Designing a minibinder against an AcrR family regulator

A tryptophan, with its broad aromatic ring, is the most distinctive residue of this site, a mostly helical surface mixing hydrocarbon and charged side chains. The target is an AcrR family transcriptional regulator from Actinomycetes, possibly one domain of it, and the binder has 82 residues.

Target sequence: MSADTEPSMRAIAREAGVGIATLYRHFPTRESLVDAVYHDQVARLTTGARELLVRLSPPAALRRWMDLFGDWIATKNGMLDTLLAMIESGDIAHAHTQAELLAAIDEILNAGRATGEIRTDVTAEDVAASLIGIFTVARPPEHAARADRLLDILMRGLGPTP

Starting binder: SPREVLSAAEFLRRAREHYPASAVVPSVIIPSAYRVLFKGDGSFSEPRYFARRRDGRLEFYAEMVFRDRRGRETIIRVLVRR

The predicted pose of the binder on its target:
């Protein structure tokens, strides 16, 4: 346990009103707690994708999901950098989170492919890479207008091919 | 579905009637983790605790509002689950 991680874990235990031993029993390392925070956010995004598809067409659902993803990135400084690091390192501890995000995107894409509203030759991985690229260069809220324009361009590119 | 607001004590007691400690205790810790790890990025409301019936099942969750430095609000919800 590094000195940098121990003070944070003690602060979290104090904030939660639990003993430090209780905290470590549930989260053996700081990394496991950080992973749980990411997993919780990914689960909310995944649930959101399904709820959107109940109410909206697949393209509208995807566009709204992109907004939810952008809000998540904007409120969690360092989350984008953490996602990039996970992709670069191939860390097995974060592979589950990555797979859940891709599965959420793929669910919406497949719905749109089935209706003919979304092209069939673009993968969930392509969309995820595009989103990461867009939010790296146009992070909300500072660059919200640019992000909106880039997302609109992406959505036009996902429409059916002539 | 209407949701019932619970005190922290009621939340722990009632959630433990349906879930083991291994599922319930993280739902109290994770909100605090958000508040500590991201305190420089904005402000968090105090956690609020809820129960609601959904799809024939009683769900338990904690909820916070995060307000970033530009005033944008996001709801952070932490469900009790296995």
């Amino acid at each position: 346990m590094s000195a940098d991680t121990e003070p944070s874990m003690r602060a979290i235990a104090r904030e939660a009103g639990v003993g430090i031993a209780t905290l470590y029993r549930h989260f053996p390392t700081r990394e496991s707690l950080v992973d749980a925070v990411y997993h919780d956010q990914v689960a909310r995004l995944t649930t959101g994708a399904r709820e959107l598809l109940v109410r909206l067409s697949p393209p509208a659902a995807l566009r709204r999901w992109m907004d939810l993803f952008g809000d998540w990135i904007a409120t969690k400084n360092g989350m984008l950098d953490t996602l990039l690091a996970m992709i670069e390192s191939g860390d097995i501890a974060h592979a589950h989170t990555q797979a859940e995000l891709l599965a959420a995107i793929d669910e919406i894409l497949n719905a749109g492919r089935a209706t003919g509203e979304i092209r069939t030759d673009v993968t969930a991985e392509d969309v995820a890479a595009s989103l990461i690229g867009i939010f790296t260069v146009a992070r909300p809220p500072e660059h919200a207008a640019r992000a909106d324009r880039l997302l609109d361009i992406l959505m036009r590119g996902l429409g059916p091919t002539p | 579905s209407p949701r019932e607001v619970l005190s922290a004590a009621e939340f722990l007691r009632r959630a433990r009637e349906h879930y083991p400690a291994s599922a319930v205790v993280p739902s109290v810790i994770i909100p605090s983790a958000y508040r500590v790890l991201f305190k420089g990025d904005g402000s968090f409301s105090e956690p609020r605790y809820f129960a609601r019936r959904r799809d024939g099942r009683l769900e338990f969750y904690a909820e916070m509002v995060f307000r970033d430095r530009r005033g944008r609000e996001t709801i952070i919800r932490v469900l009790v689950r296995r």

All structures here are models, and every verdict on binding is a prediction drawn from a modelled interface, not a measurement. Each mutant is made from the working design, the best so far, and compared with it. Mutations always refer to the binder.

1. Problem: What follows from p.Ile30Val and p.Leu37Glu in helix 2, with p.Arg70Tyr in a loop? Solution: The mutant ranks far worse and cannot be placed reliably. Ile30 and Leu37 originally meet target Phe27 and Ile12, while Arg70 pairs with target Glu142. A charge beside Ile12 is plausibly costly, but so is losing a salt bridge.

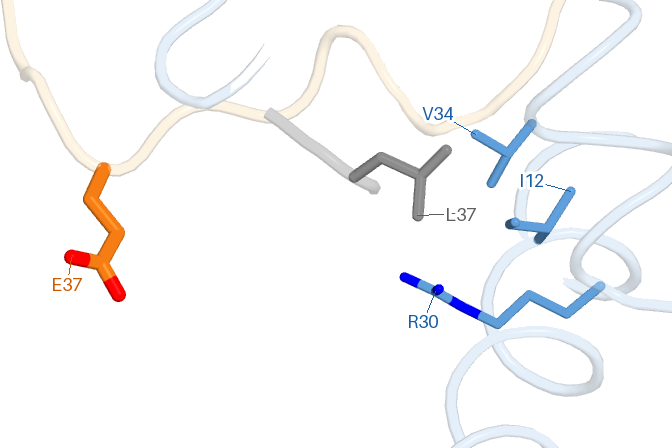
The p.Leu37Glu change on the earlier pose near Ile12, Arg30 and Val34, with the old side chain gray, the new one orange and target residues blue. In every panel, a dashed line is a polar contact in that particular model; the description keeps to bonds found in a majority of the models.

2. Problem: How do p.Ala33Gln and p.Tyr34Phe in helix 2 fare with p.Phe66Leu in strand 2? Solution: Predicted binding is far weaker, with no trustworthy pose. Ala33 sits against target Ile12 and Leu33, where glutamine may be too large. Phenylalanine lacks the hydroxyl with which Tyr34 can bond to the target's Val37 backbone, and leucine shrinks the side chain facing target Thr75.

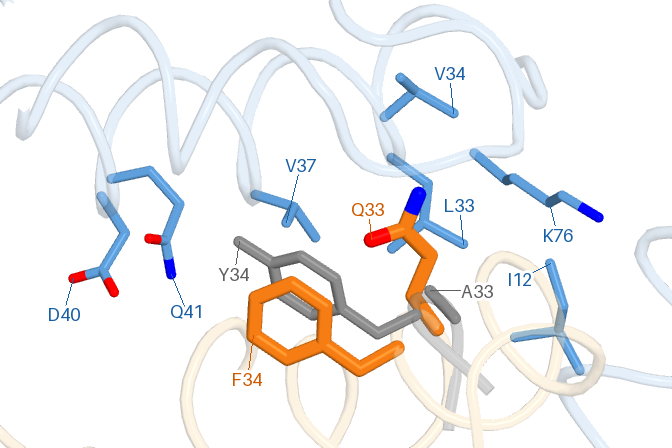
The p.Ala33Gln and p.Tyr34Phe changes near target Ile12, Leu33 and Val37.

3. Problem: What if helix 2 takes p.Ile29Arg, p.Tyr34Phe and p.Phe38Glu? Solution: This mutant underperforms badly in silico, and its placement is uncertain. Ile29 lies among target Val18, Leu23 and Phe27, an oily patch unlikely to welcome arginine. Phe38, which leans on target Lys76, loses its ring, and Tyr34 its hydroxyl, so the cause cannot be isolated.

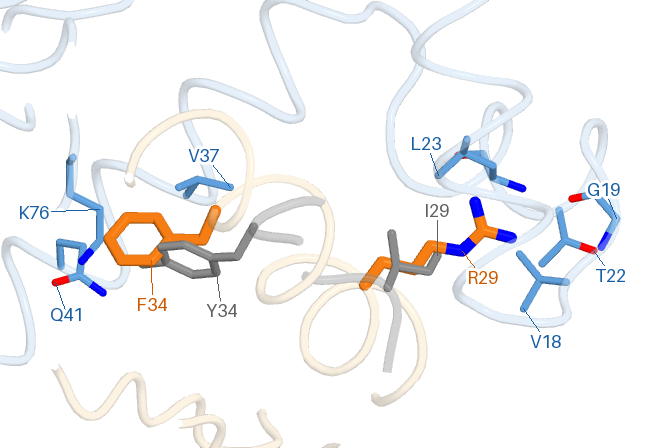
The p.Ile29Arg and p.Tyr34Phe changes on the earlier pose, near target Val18, Leu23 and Val37.

4. Problem: What comes of p.Ser32Trp and p.Ala33Phe, plus p.Ile76Glu in strand 3? Solution: The mutant ranks worse. Phe33 reaches further, to target Val34 and Val37, and Glu76 forms salt bridges with target Arg44 and Lys76. Yet binder positions 32 and 34 lose their hydrogen bonds to the target backbone, and Arg35 loses its bridge to target Glu15. The new rings may displace the helix.

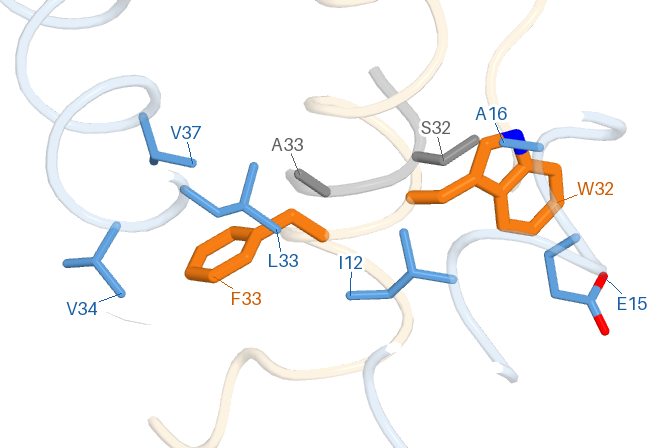
The p.Ser32Trp and p.Ala33Phe changes near target Ile12, Glu15 and Leu33.

5. Problem: Where do p.Ala33Tyr, p.Phe66Ile and p.Arg70Lys lead? Solution: They rank far worse, leaving no dependable model of the complex. Lysine keeps the charge that faces target Glu142, while isoleucine removes the ring beside target Thr75. Every larger residue tried at binder position 33 accompanies a loss, suggesting little room by target Ile12 and Leu33.

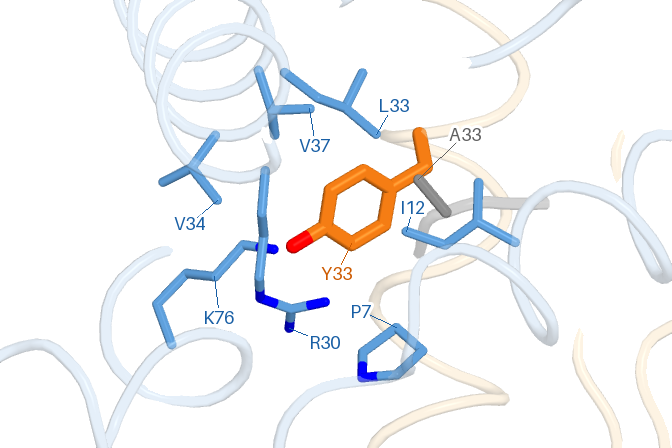
The p.Ala33Tyr change near target Ile12, Leu33 and Val37.

6. Problem: How does the binder respond to p.Ala21Val and p.Ile30Phe in helix 2, with p.Thr74Ala in strand 3? Solution: It is predicted to bind far more weakly, and no clear pose emerges. Ala21 only grazes target His26. A ring at position 30 might crowd target Phe27, and alanine offers target Thr75 less surface than Thr74 does.

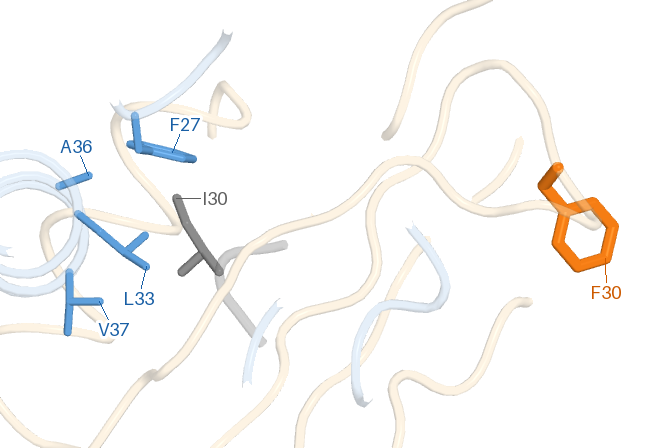
The p.Ile30Phe change on the earlier pose, near target Phe27 and Leu33.

7. Problem: What happens with p.Ser22Glu, p.Val28Ile and p.Ser32Gln, all in helix 2? Solution: The mutant outperforms in silico and becomes the working design. Gln32 still rests against target Glu15 and Ala16, without serine's hydrogen bonds, while positions 22 and 28 remain marginal. The pose shifts, and binder Arg72 loses its bridge to target Asp71. These contacts do not explain the gain.

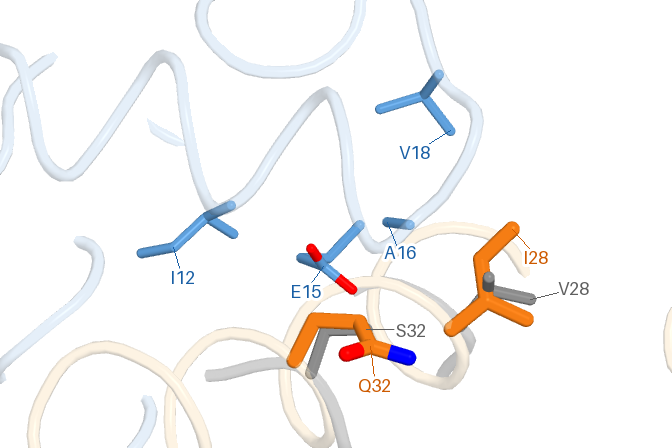
The p.Ser32Gln and p.Val28Ile changes near target Glu15, Ala16 and Val18.

8. Problem: What is the effect of p.Ala21Leu, with p.Ile76Trp and p.Arg77Asp in strand 3? Solution: The ranking is about level, so the working design stands. Trp76 lies against target Gln41 and Thr75, where isoleucine made only slight contacts, and binder Arg72 regains target Asp71 as the pose moves. Positions 21 and 77 stay peripheral. Added contact evidently need not bring a gain.

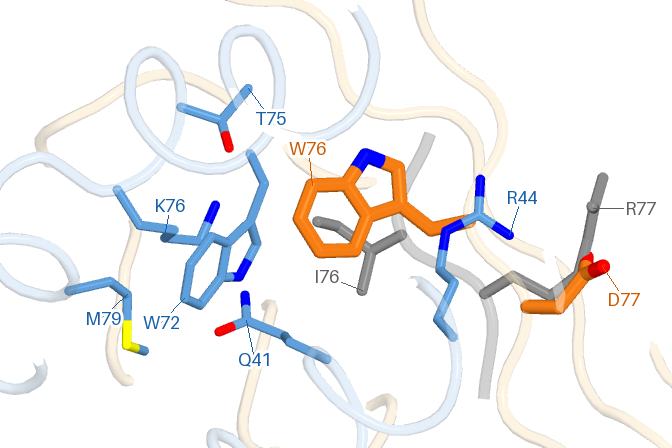
The p.Ile76Trp and p.Arg77Asp changes near target Gln41, Arg44 and Thr75.

9. Problem: How do p.Pro26Ala and p.Arg35Leu in helix 2 do alongside p.Ile75Val in strand 3? Solution: Weaker binding is predicted. Alanine merely brushes target Phe27, which proline rests on, and leucine cannot keep the salt bridge to target Glu15. Position 75 also loses its backbone hydrogen bond to target Arg44. Any of these could contribute.

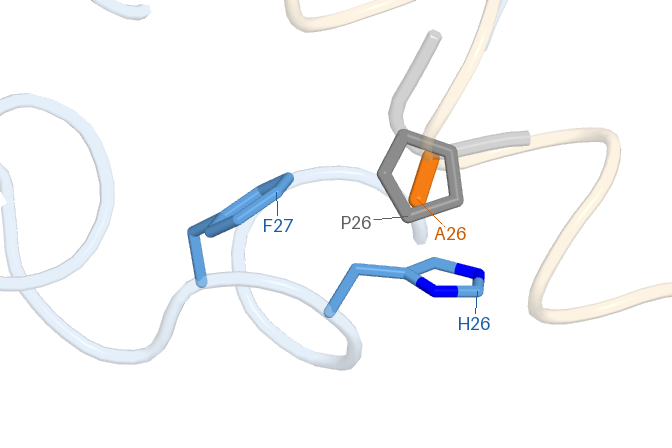
The p.Pro26Ala change near target His26 and Phe27.

10. Problem: What do p.Ala21Ile, p.Asp41Glu and p.Ile75Leu bring? Solution: The mutant ranks far worse and lacks a reliable pose. In the working design Asp41, on helix 2, touches target Met79 and hydrogen-bonds to Thr82. Glutamate's extra length could spoil that geometry, though the changes facing target His26 and Arg44 may matter too.

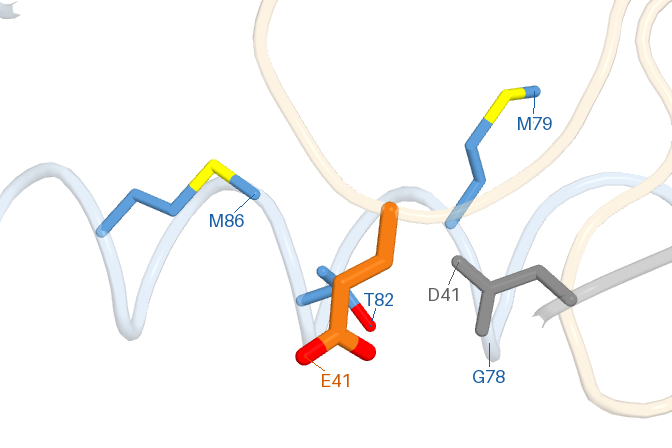
The p.Asp41Glu change on the earlier pose, near target Met79 and Thr82.

11. Problem: What about p.Ala21Ser and p.Gln32Ser, with p.Val78Tyr in strand 3? Solution: In silico the mutant underperforms sharply, and its position is unresolved. It gives up glutamine's contact with target Glu15 and Ala16 and adds bulk near target Asp40. The starting binder docks with Ser32, so that reversal alone seems an incomplete explanation.

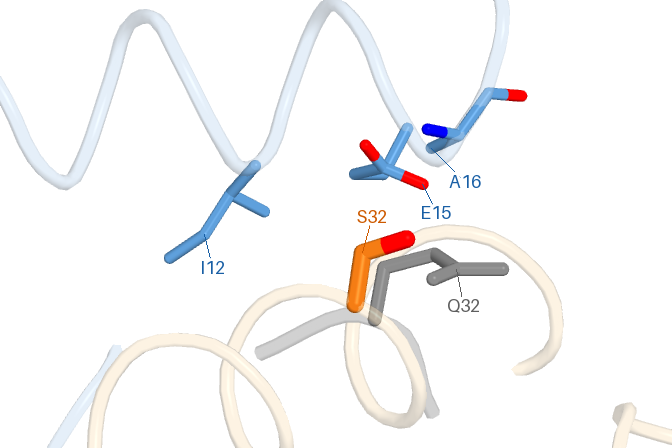
The p.Gln32Ser change on the earlier pose, near target Glu15 and Ala16.

12. Problem: How does p.Ala21Leu fare with p.Leu37Ala and p.Ile76Val? Solution: Much weaker binding is expected. Leu37, which meets target Met86 in the working design, and the marginal Ile76 both shrink out of steady contact. Binder Val36 trades target Ser8 and Ala11 for Pro7. Since Leu21 also appears in the neutral mutant 8, the two truncations are likelier causes.

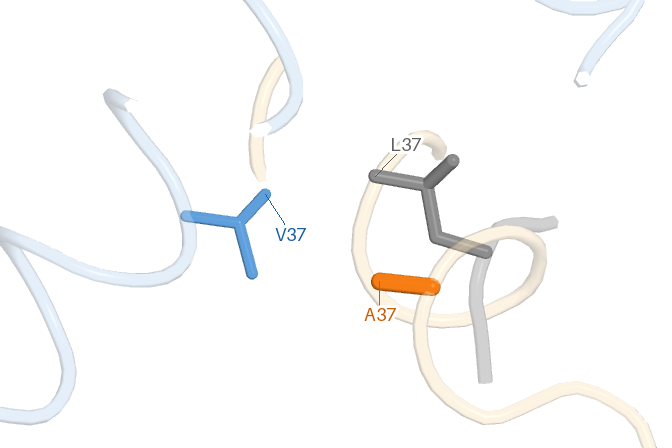
The p.Leu37Ala change near target Val37, with the old binder laid onto the new pose.

13. Problem: What results from p.Pro26Met, p.Phe38Asp and p.Ile75Asp? Solution: The ranking is far worse. Met26 keeps contact with target Phe27, but position 38 exchanges target Met79, Thr82 and Leu83 for Lys76 as the pose shifts. Asp75 loses the backbone bond to target Arg44. A small acid is probably a poor substitute for a ring on that largely nonpolar surface.

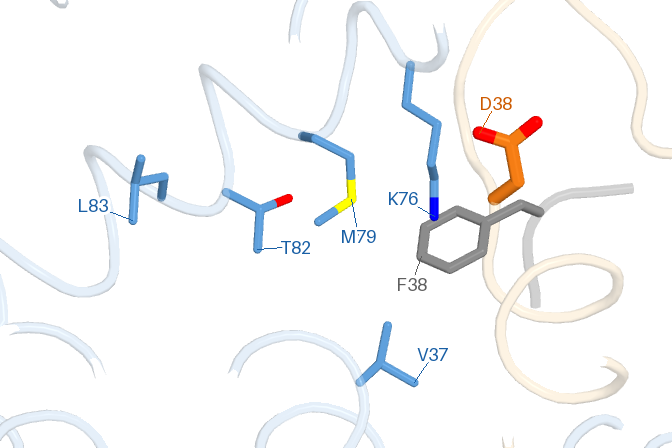
The p.Phe38Asp change near target Lys76, Met79 and Leu83.

14. Problem: What if helix 2 carries p.Val25Thr, p.Ile29Val and p.Asp41Val? Solution: The mutant is predicted to bind far more tightly and becomes the working design. Thr25 keeps valine's shape against target His26 and adds a hydrogen bond. Val29 retains target Leu23 and Phe27 and swaps Val18 for Leu33. Val41 moves from target Met79 and Thr82 to Asp71 and Thr75, where an acid would probably be repelled. Binder Phe38 gains target Gln41 and Gly78, and Phe66 gains Leu68, though Ile30 leaves Phe27. No single mutation can take the credit.

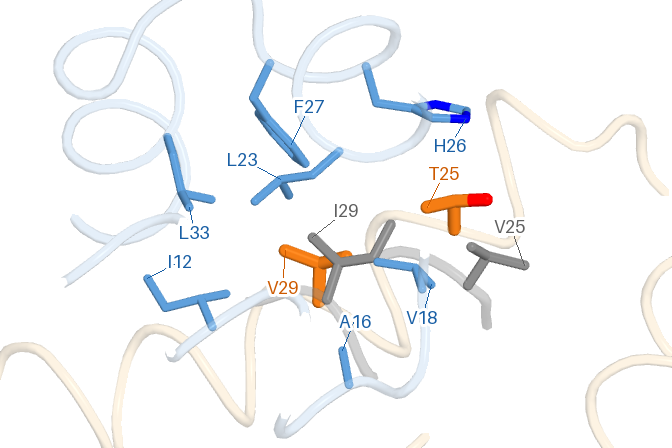
The p.Val25Thr and p.Ile29Val changes near target Leu23, His26, Phe27 and Leu33.

15. Problem: How do p.Glu22Met and p.Ile30Ser perform with p.Glu73Met in strand 3? Solution: They underperform heavily in silico, without a credible pose. In the working design Glu22 touches target His26, Ile30 meets target Asp40, and Glu73 makes a backbone hydrogen bond to target Arg64. Removing two acids near basic groups, or shrinking Ile30, might explain the loss.

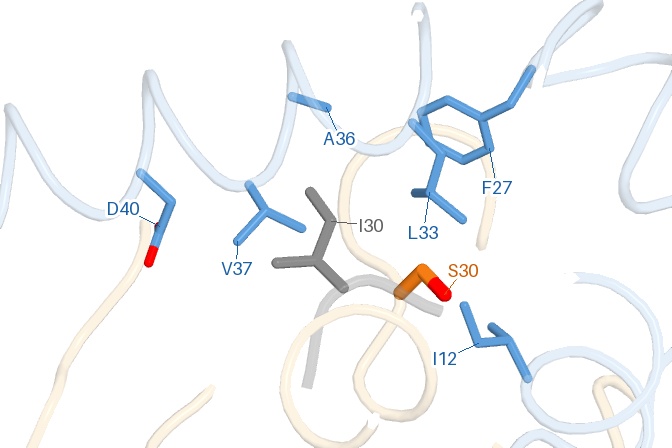
The p.Ile30Ser change on the earlier pose, near target Phe27, Val37 and Asp40.

16. Problem: What follows from p.Ala21Arg, p.Tyr34His and p.Phe66Leu? Solution: The mutant ranks far worse. Arg21 stays marginal. His34 keeps tyrosine's hydrogen bond to target Asp40 but loses Trp72 and the bond to the Gln41 backbone. Leu66 lets go of target Leu68 and Trp72, and binder Ile76 also leaves Trp72. Uncovering this tryptophan is a plausible cause.

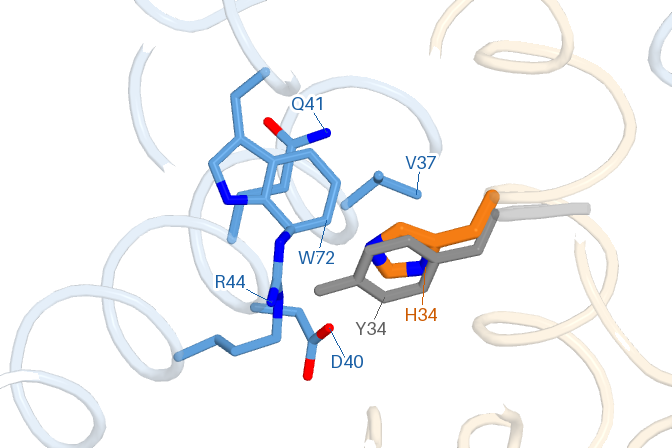
The p.Tyr34His change near target Asp40, Gln41 and Trp72.

The best design is mutant 14, which also carries the three mutations of mutant 7. It ranks far better than the start, and its interface is modelled with confidence.

Final binder: SPREVLSAAEFLRRAREHYPAEAVTPSIVIPQAYRVLFKGVGSFSEPRYFARRRDGRLEFYAEMVFRDRRGRETIIRVLVRR

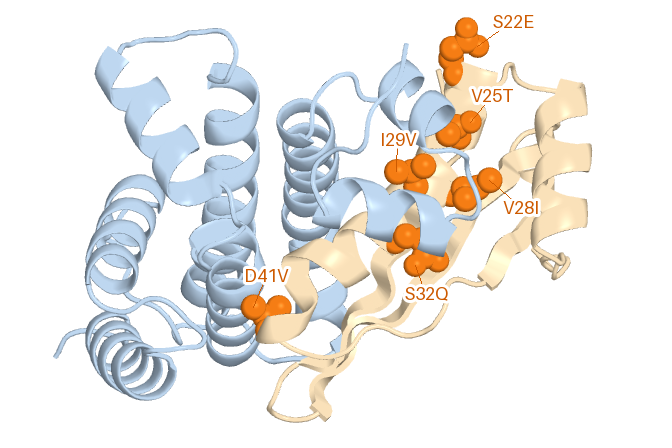
The final complex, target pale blue and binder pale orange, with side chains that differ from the start as orange spheres.

The predictions favor a binder that surrounds target Trp72 with Tyr34, Phe38, Phe66 and Ile76, the tyrosine also hydrogen-bonding to target Asp40 and Gln41. Along helix 2 they favor compact nonpolar residues: Pro26 and Val29 at target Phe27, and Ala33 and Val36 at target Ile12. Polar partners complete the fit, with Thr25 at target His26, Gln32 and Arg35 at target Glu15, and Arg70 and Arg72 at target Asp67. Uncharged Val41 suits the spot beside target Asp71.

Because mutations always come in threes, the cautions are inferences. The predictions argue against bulk at binder position 33, charges at 29, 37 and 38, and replacing Ile30, Tyr34 or Phe66 with the residues tried here.